Editing a minibinder against a KNR4-like protein

Our target is a KNR4-like protein from Pseudobacteroides, annotated as coordinating cell wall assembly and cell proliferation. The sequence used here may be one domain of it.

Target: MGRYDEFLYQLIKKGIRSSFERMPKDEINVITKEHPGVPADYIEYLEEIGYGDIGDNYFMLYGGLVQASEIYEESKAEKLKDIVFLGDYYNGHSIGFSKKGEWEMVEVDDKHNITFLNTSFESFIKNKLDEFLGMLSY

Starting binder, a helical protein of 93 residues: LTPEQRERMRRNGPIIIRAIHYAKYLAQKNKELLKEKGSVENPEEKEEEVREKADSLIAQLEAVMADPNATDEQLKALLEGVWALEREVDALE

Structure prediction before any mutation:
């Protein structure tokens, strides 16, 4: 029984075709090997729903985690070195996990300020999925 | 695809997607800053210059994303281009 079965049921019930790309097991294994301790709810989302654009330029979930050094120049990346990034809002704000503690959800704004979201990935992403479904109802 | 190509494309995909989104954001941010400043010489020309740089970077990033033979050095050069564009836009603030 999957964490995201209700969302999948809503897609079928409403006849919505999504562009999400479920990740194969071998690609999931690469992520979990590279990131020991990565939250299970994030991994299960990649397996059950998959990465891709949530909404029309609302939130992009990546097909993997990105190091700060891979997307910020060196001086800025050093300040963010304990964060791995899972997606972005298309507006210069990015979402990630802080590896310094217990993989807490954080948002990094376009001035590189870190805000702790105080939510699980599951709760965060379900909110995004609910907004996606609401956009289609408009 | 060889296993090495597949792994490189898997690893680089998220990096490229983020870079594309950021380049688009920088072009929009630049346009908004030019409108706010009001005193910038030739703002339409300056806006188009940054937009063209962003569009060129985006097109090249899309090509790298689709090319199994693209190198990490090519991607790094494009990322440096995006960071240079960021510095140019940030200078307006």
């Amino acid at each position: 029984m999957g964490r995201y079965d209700e969302f999948l049921y809503q897609l079928i019930k409403k006849g919505i075709r999504s562009s999400f790309e479920r990740m194969p097991k071998d690609e999931i294994n690469v992520i979990t090997k590279e990131h020991p301790g990565v939250p299970a709810d994030y991994i299960e989302y990649l397996e059950e729903i998959g990465y891709g654009d949530i909404g029309d330029n609302y939130f992009m979930l990546y097909g993997g985690l990105v190091q700060a050094s891979e997307i910020y120049e060196e001086s800025k990346a050093e300040k963010l070195k304990d964060i791995v990034f899972l997606g972005d809002y298309y507006n210069g704000h990015s979402i990630g996990f802080s590896k310094k503690g217990e993989w807490e959800m954080v948002e990094v704004d376009d001035k590189h300020n870190i805000t702790f979201l105080n939510t699980s990935f599951e709760s965060f992403i379900k909110n995004k999925l609910d907004e996606f479904l609401g956009m289609l109802s408009y | 695809l060889t296993p090495e190509q597949r792994e490189r494309m898997r690893r680089n995909g998220p990096i490229i997607i983020r870079a594309i989104h950021y380049a688009k954001y920088l072009a929009q941010k630049n346009k908004e800053l030019l409108k706010e400043k009001g005193s910038v010489e030739n703002p339409e020309e300056k806006e188009e210059e940054v937009r063209e740089k962003a569009d060129s970077l985006i097109a090249q990033l899309e090509a790298v994303m689709a090319d199994p033979n693209a190198t990490d050095e090519q991607l790094k050069a494009l990322l440096e281009g995006v960071w240079a564009l960021e510095r140019e836009v940030d200078a307006l603030e």

The site is built largely from the target's loops and helices. It mixes acidic residues, including E27, E34, E70, E73, D88 and D110, with nonpolar and aromatic ones such as M60, Y62, I71 and Y90. The binder faces it with its first and third helices.

Every structure here, and every gain, loss or tie, is a computational estimate rather than a measurement. Each variant is made from the best design so far and compared with it, and its edits are kept only if it comes out ahead. Edits always name binder residues.

1. E7L/E86T is predicted to impair binding. In the first helix, binder E7 sits near the target's similarly charged E34, whereas leucine rests against target V30 and I31. In the third helix, threonine gives up both an awkward neighbor, target E73, and a salt bridge to target K76. The binder also repositions, and its R18 and H21 lose contacts with target Y72 and M60. These costs may outweigh the new hydrophobic contact, though we cannot separate the edits.

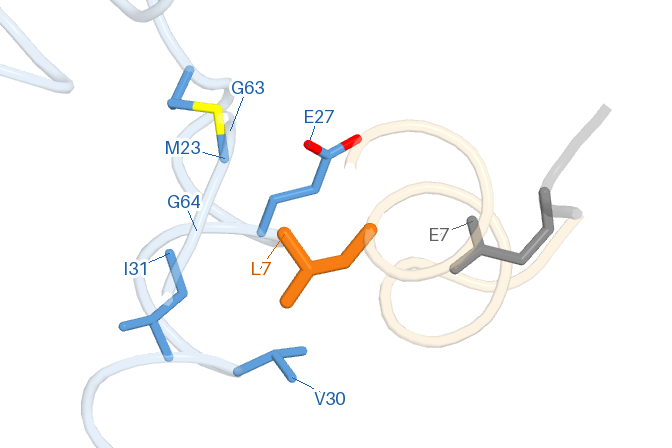
E7L near target V30 and I31, with the old binder laid onto the new pose; the old side chain is gray, the new one orange and the target's residues blue. Each close-up shows one of several predicted models, with close polar atoms joined by dashes; a bond that most other predictions lack is treated as absent in the text.

2. With R10E, the model finds the binder less likely to bind. The first-helix arginine lies against target E27 and V30 and forms a salt bridge with E34. Glutamate loses these and puts a negative charge beside E27, so electrostatic repulsion is a plausible cause.

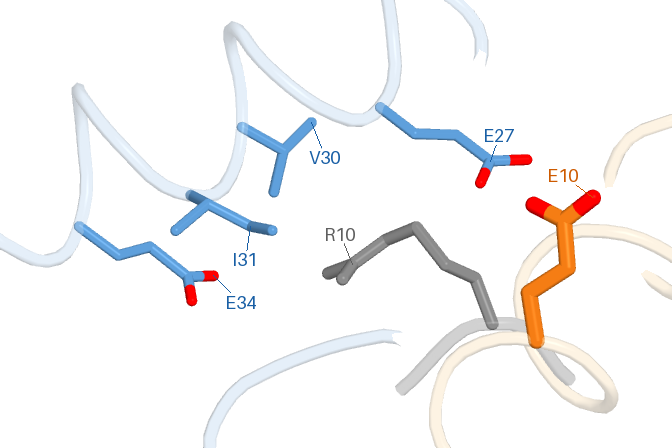
R10E with target E27, V30, I31 and E34.

3. G13R/Y22K, both in the first helix, is predicted to be beneficial. Arginine grazes target Y51 where glycine had no lasting contact, while lysine only brushes target G92, against which the tyrosine rested. Elsewhere, binder R11 and K29 gain salt bridges to target E70 and D110. Extra positive charge may suit this acidic surface, and replacing glycine may steady the helix. Both edits are carried forward.

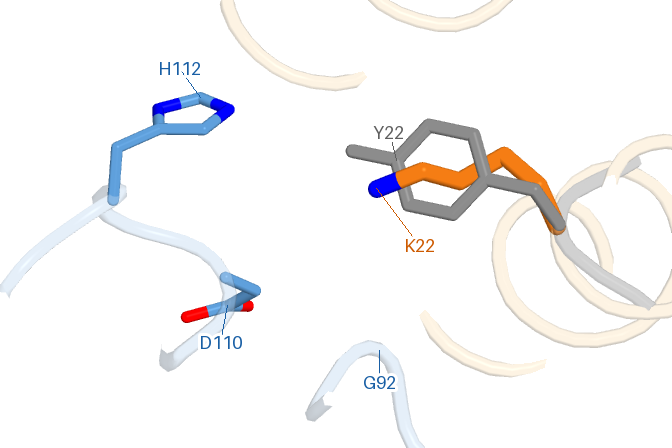
Y22K with target G92, D110 and H112.

4. L79Y is predicted to be strongly deleterious. This third-helix leucine only skims target E70, and tyrosine finds no consistent partner, although binder I15 newly meets target V66. The contacts do not explain so large a loss; perhaps the bulkier ring disturbs the binder's own packing.

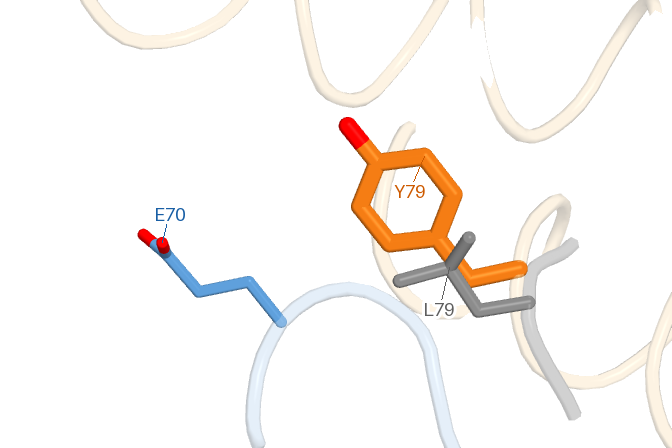
L79Y beside target E70.

5. For R10K/R87Q, the predicted effect is neutral. Lysine keeps position 10 against target E27 and forms a salt bridge with it. In the third helix, glutamine drops the salt bridge to target E73, and binder R11 loses its own to target E70. Unless the edits offset each other, either basic residue serves at 10 and the charge at 87 is dispensable.

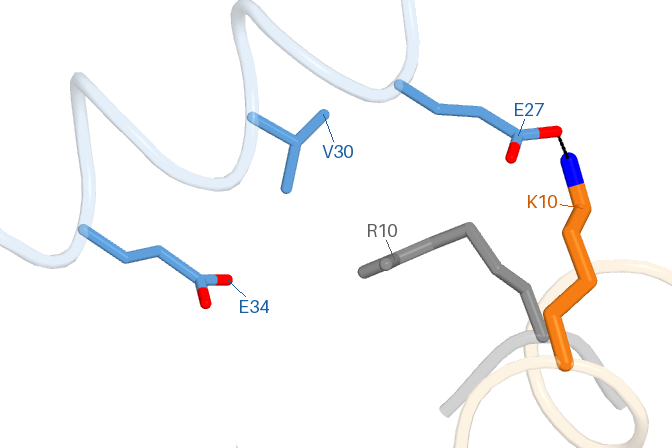
R10K with target E27, V30 and E34.

6. R13W/K29R leaves predicted binding about the same. Tryptophan, like arginine before it, makes only glancing contact with target Y51. Farther along the first helix, R29 lacks the lysine's salt bridge to target D110 and remains near the positive target K111. Neither position seems decisive in this design.

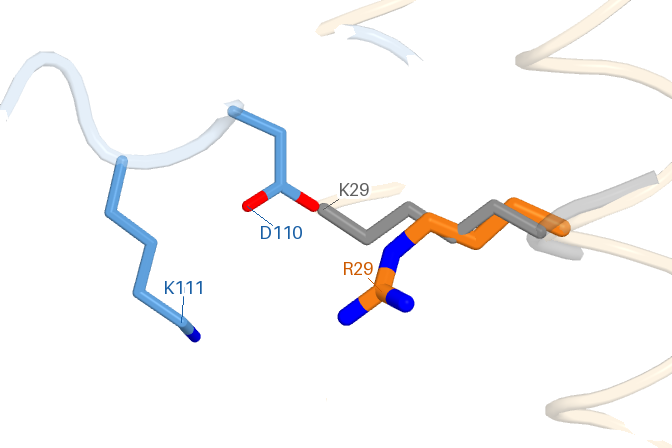
K29R with target D110 and K111.

7. W83Y/E93V is also predicted to be neutral. In the third helix, tyrosine covers the same target residues as tryptophan, I71, Y72 and E73, without the hydrogen bond to the I71 backbone. At the binder's tail, valine loses the salt bridge to target K111. This suggests that aromatic packing at 83 matters more than either polar link.

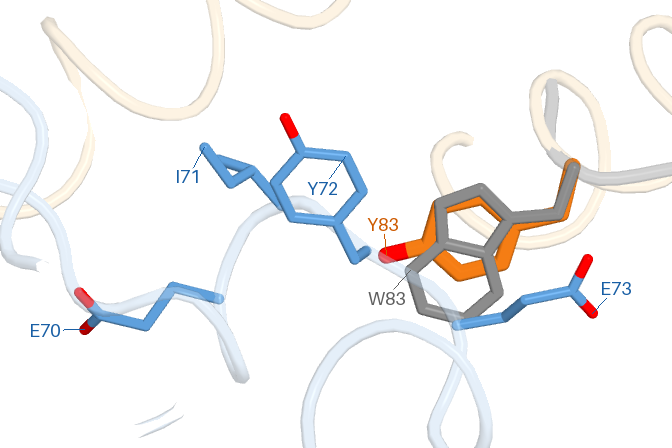
W83Y with target E70, I71, Y72 and E73.

8. M65E is predicted to improve binding. The position lies in the binder's second helix, and neither methionine nor glutamate holds a contact with the target. The interface offers no explanation, so any benefit is presumably indirect. The edit joins G13R/Y22K in the best design so far.

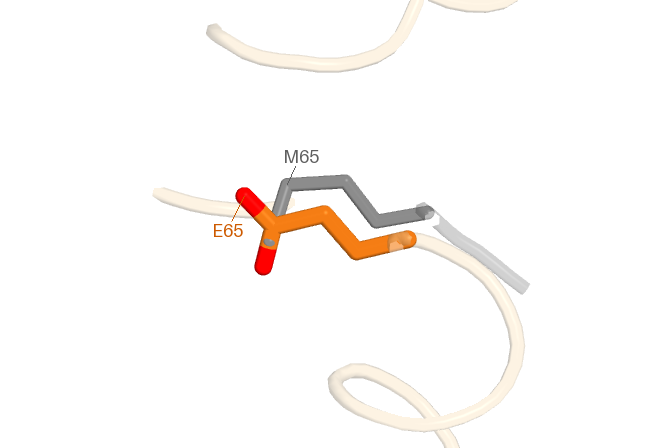
M65E, with no target residue close enough to be drawn.

9. By the model, R18S/Y25N is far less likely to bind. In the first helix, R18 lies against target I71 and D88 and hydrogen-bonds to Y72 and S94; serine offers a hydrogen bond to D88 instead. Binder Y25 spreads over target N91, G92 and D110, hydrogen-bonding to the last, whereas asparagine bonds to the backbone of target Y90. The binder settles differently, and this variant alone cannot tell us which edit is responsible.

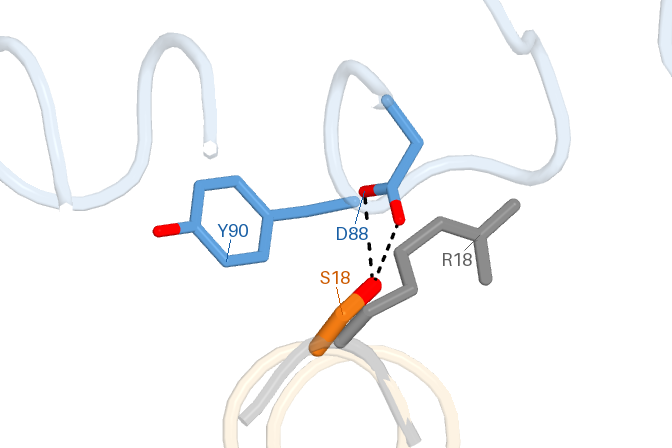
R18S with target D88 and Y90, the old binder laid onto the new pose.

10. Y25Q alone is predicted to impair binding severely. Glutamine bonds to the backbone of target Y90 and still touches N91, but leaves G92 and D110. Again the binder moves, with its P14 and I15 coming away from target V66 and E70. Losing the ring may therefore have been enough to cause the previous drop too.

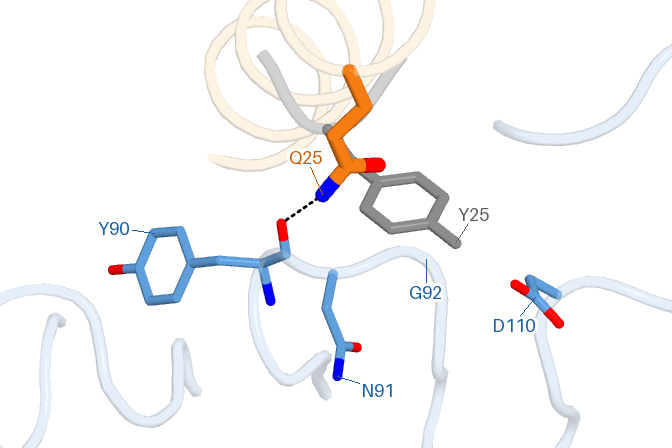
Y25Q with target Y90, N91, G92 and D110.

11. R18Q/Y25F makes little predicted difference. Phenylalanine still covers target N91, G92 and D110, without the hydrogen bond. Glutamine lies against target Y62 and I71, giving up the arginine's hydrogen bonds, and binder E86 gains a salt bridge to target K76. We can infer that the ring at 25 matters more than its hydroxyl, and that R18 is replaceable.

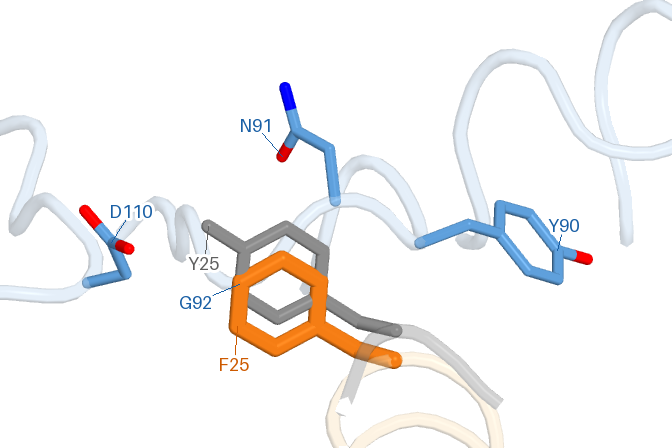
Y25F with target Y90, N91, G92 and D110.

12. The model rates R18A/H21S as more likely to bind. Alanine trades the arginine's contacts for one with target Y62. A turn along the helix, serine keeps the histidine's hydrogen bond to target D88 and its contact with Y90, but leaves M60. Binder R10 and R13 gain salt bridges to target E34 and E27, while binder Y25 and K29 let go of target D110. Smaller side chains may let the helix seat differently, though neither edit is tested alone. Both are carried forward.

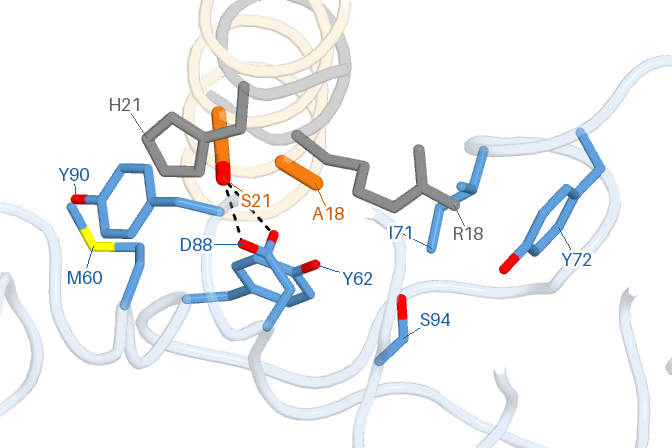
R18A/H21S with target M60, Y62, I71, D88 and Y90.

13. A large impairment of binding is predicted for K24L/R87D. In the first helix, leucine leans on target Y90 just as lysine does. Aspartate at 87 loses both the packing and the salt bridge with target E73. Since glutamine was tolerated there in an earlier design, introducing a negative charge may be the trouble, but K24L could contribute.

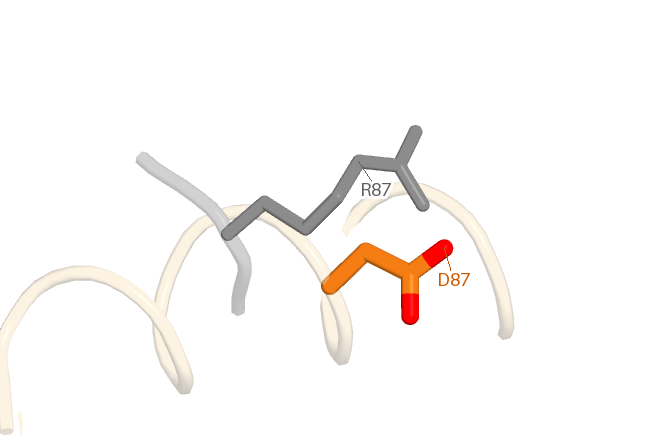
R87D, with the old binder laid onto the new pose and no target residue close enough to be drawn.

14. I15V/W83M is predicted to be highly deleterious. Valine preserves the first helix's contact with target E70. Methionine, however, keeps none of the tryptophan's hold on target I71, Y72 and E73, and binder R87 also parts from E73. Given that tyrosine was tolerated, the missing aromatic ring is the likelier cause, although the edits are not separated.

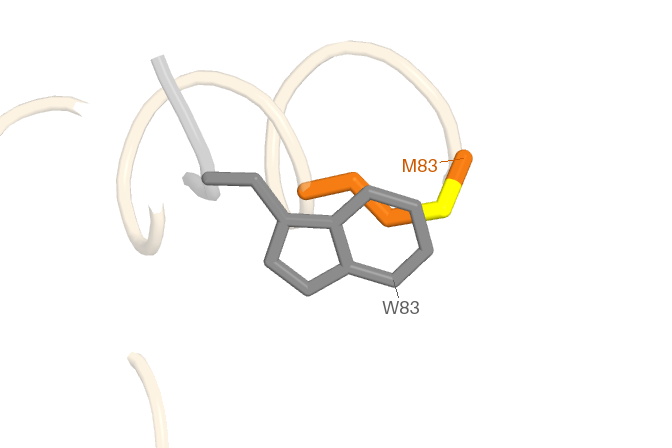
W83M, with the old binder laid onto the new pose and no target residue close enough to be drawn.

15. A18W/S21H comes out neutral in the model. Tryptophan reaches target I71 and Y72 in place of the alanine's Y62, and histidine regains target M60 while keeping D88 and Y90. Binder R10 and R13 lose their salt bridges, but binder R11 forms new ones to target E34 and E70. The exchanges appear to balance, so small residues are not the only solution here.

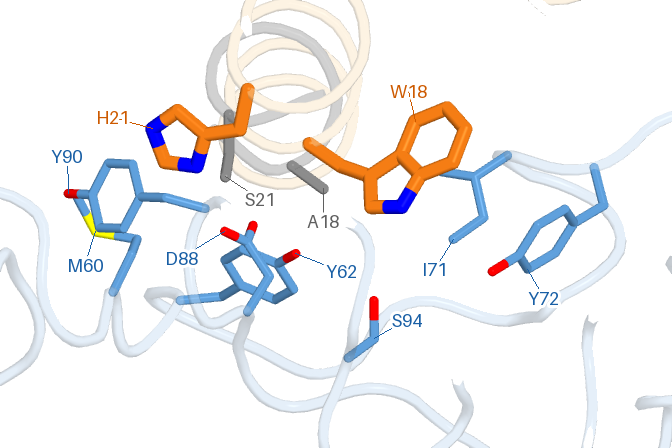
A18W/S21H with target M60, I71, Y72, D88 and Y90.

16. R10N/Y25L is predicted to be deleterious. Asparagine stays against target E27 but loses V30 and the salt bridge to E34. Leucine touches target Y90 and N91 but, unlike tyrosine, misses G92, and binder P14 leaves target V66. Both edits thin the interface, and either could account for the decline.

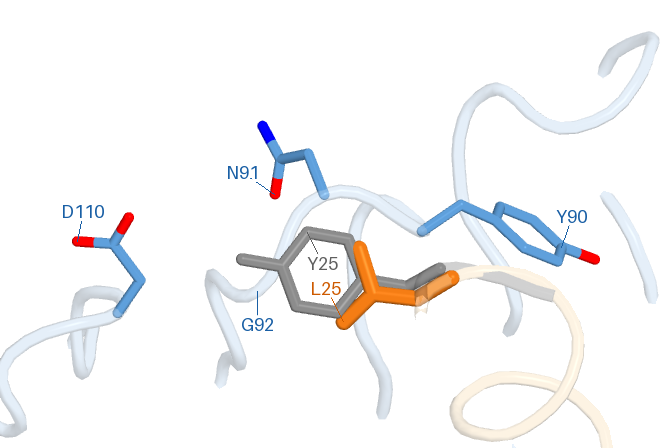
Y25L with target Y90, N91, G92 and D110.

17. S21V/K22S makes binding much less likely, by the model. Beforehand, binder S21 hydrogen-bonds to target D88 and touches Y90, while binder K22 bonds to the backbone of target I71. The variant cannot be placed reliably on the target, so its contacts are unknown. Valine's side chain cannot donate a hydrogen bond and serine has far less reach than lysine, so either loss is a possible cause.

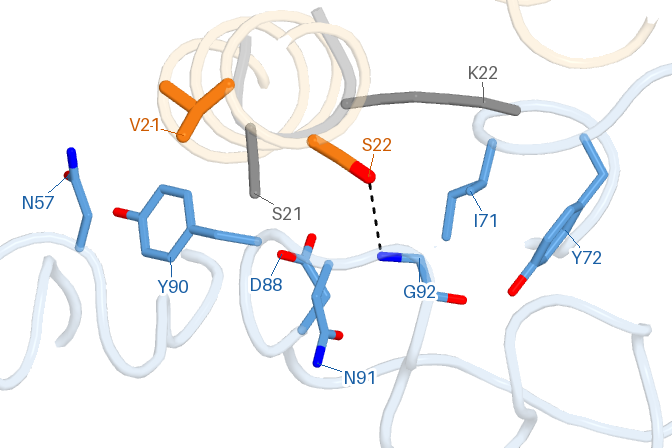
S21V/K22S with target I71, Y72, D88 and Y90.

18. On its own, Y25L is predicted to impair binding. This time leucine meets target N91 and G92 but loses Y90. It seems to cover this loop less fully than a flat ring does. The result also leaves open whether R10N did any harm in variant 16.

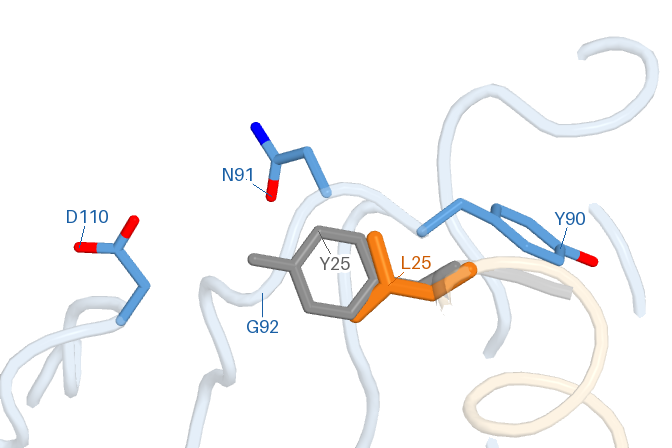
Y25L with target Y90, N91, G92 and D110.

19. The predicted effect of P14E/E93D is deleterious. The first-helix proline nestles against target Y62, G63, G64 and V66. Glutamate keeps Y62 and G63 and bonds to the G63 backbone, but leaves the others. Aspartate at the tail preserves the salt bridge to target K111. Binder Y25 and K29 reconnect with target D110, while binder R10 and I17 lose target E34 and Y51. The poorer fit at 14 is the likelier explanation, though it is not isolated.

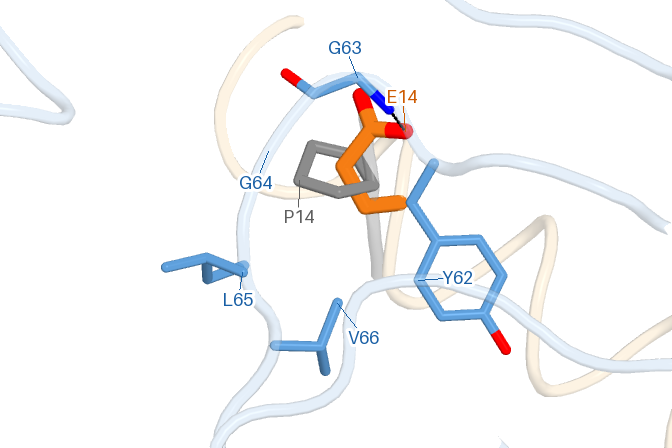
P14E with target Y62, G63, G64 and V66.

The best design overall is variant 12, carrying G13R/R18A/H21S/Y22K/M65E. It is predicted to bind far better than the starting design, and its interface is modelled with confidence.

Final binder: LTPEQRERMRRNRPIIIAAISKAKYLAQKNKELLKEKGSVENPEEKEEEVREKADSLIAQLEAVEADPNATDEQLKALLEGVWALEREVDALE

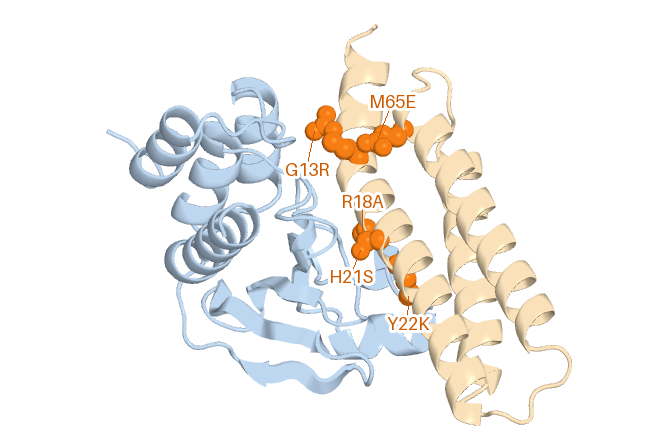
The whole final complex, with the target pale blue, the binder pale orange and side chains that differ from the start as orange spheres.

So what does this target want? The predictions favor aromatic rings at binder position 25, over the target's Y90 to G92 loop, and at 83, against target I71 to E73. They favor a basic residue at binder position 10, facing target E27 and E34. With less certainty, since these edits came in pairs, they favor proline at 14 against the target's Y62 to V66 stretch, and a hydrogen-bond donor at 21 for target D88.

Binder position 18 accepts quite different sizes, and the hydrogen bonds from 25 and 83 look optional. The predictions also support keeping R13 and K22, which arrived together, and E65, whose benefit is unexplained. They argue against amides or leucine at 25, glutamate at 10 and tyrosine at 79, and more tentatively against methionine at 83, aspartate at 87 and the pairing of valine at 21 with serine at 22.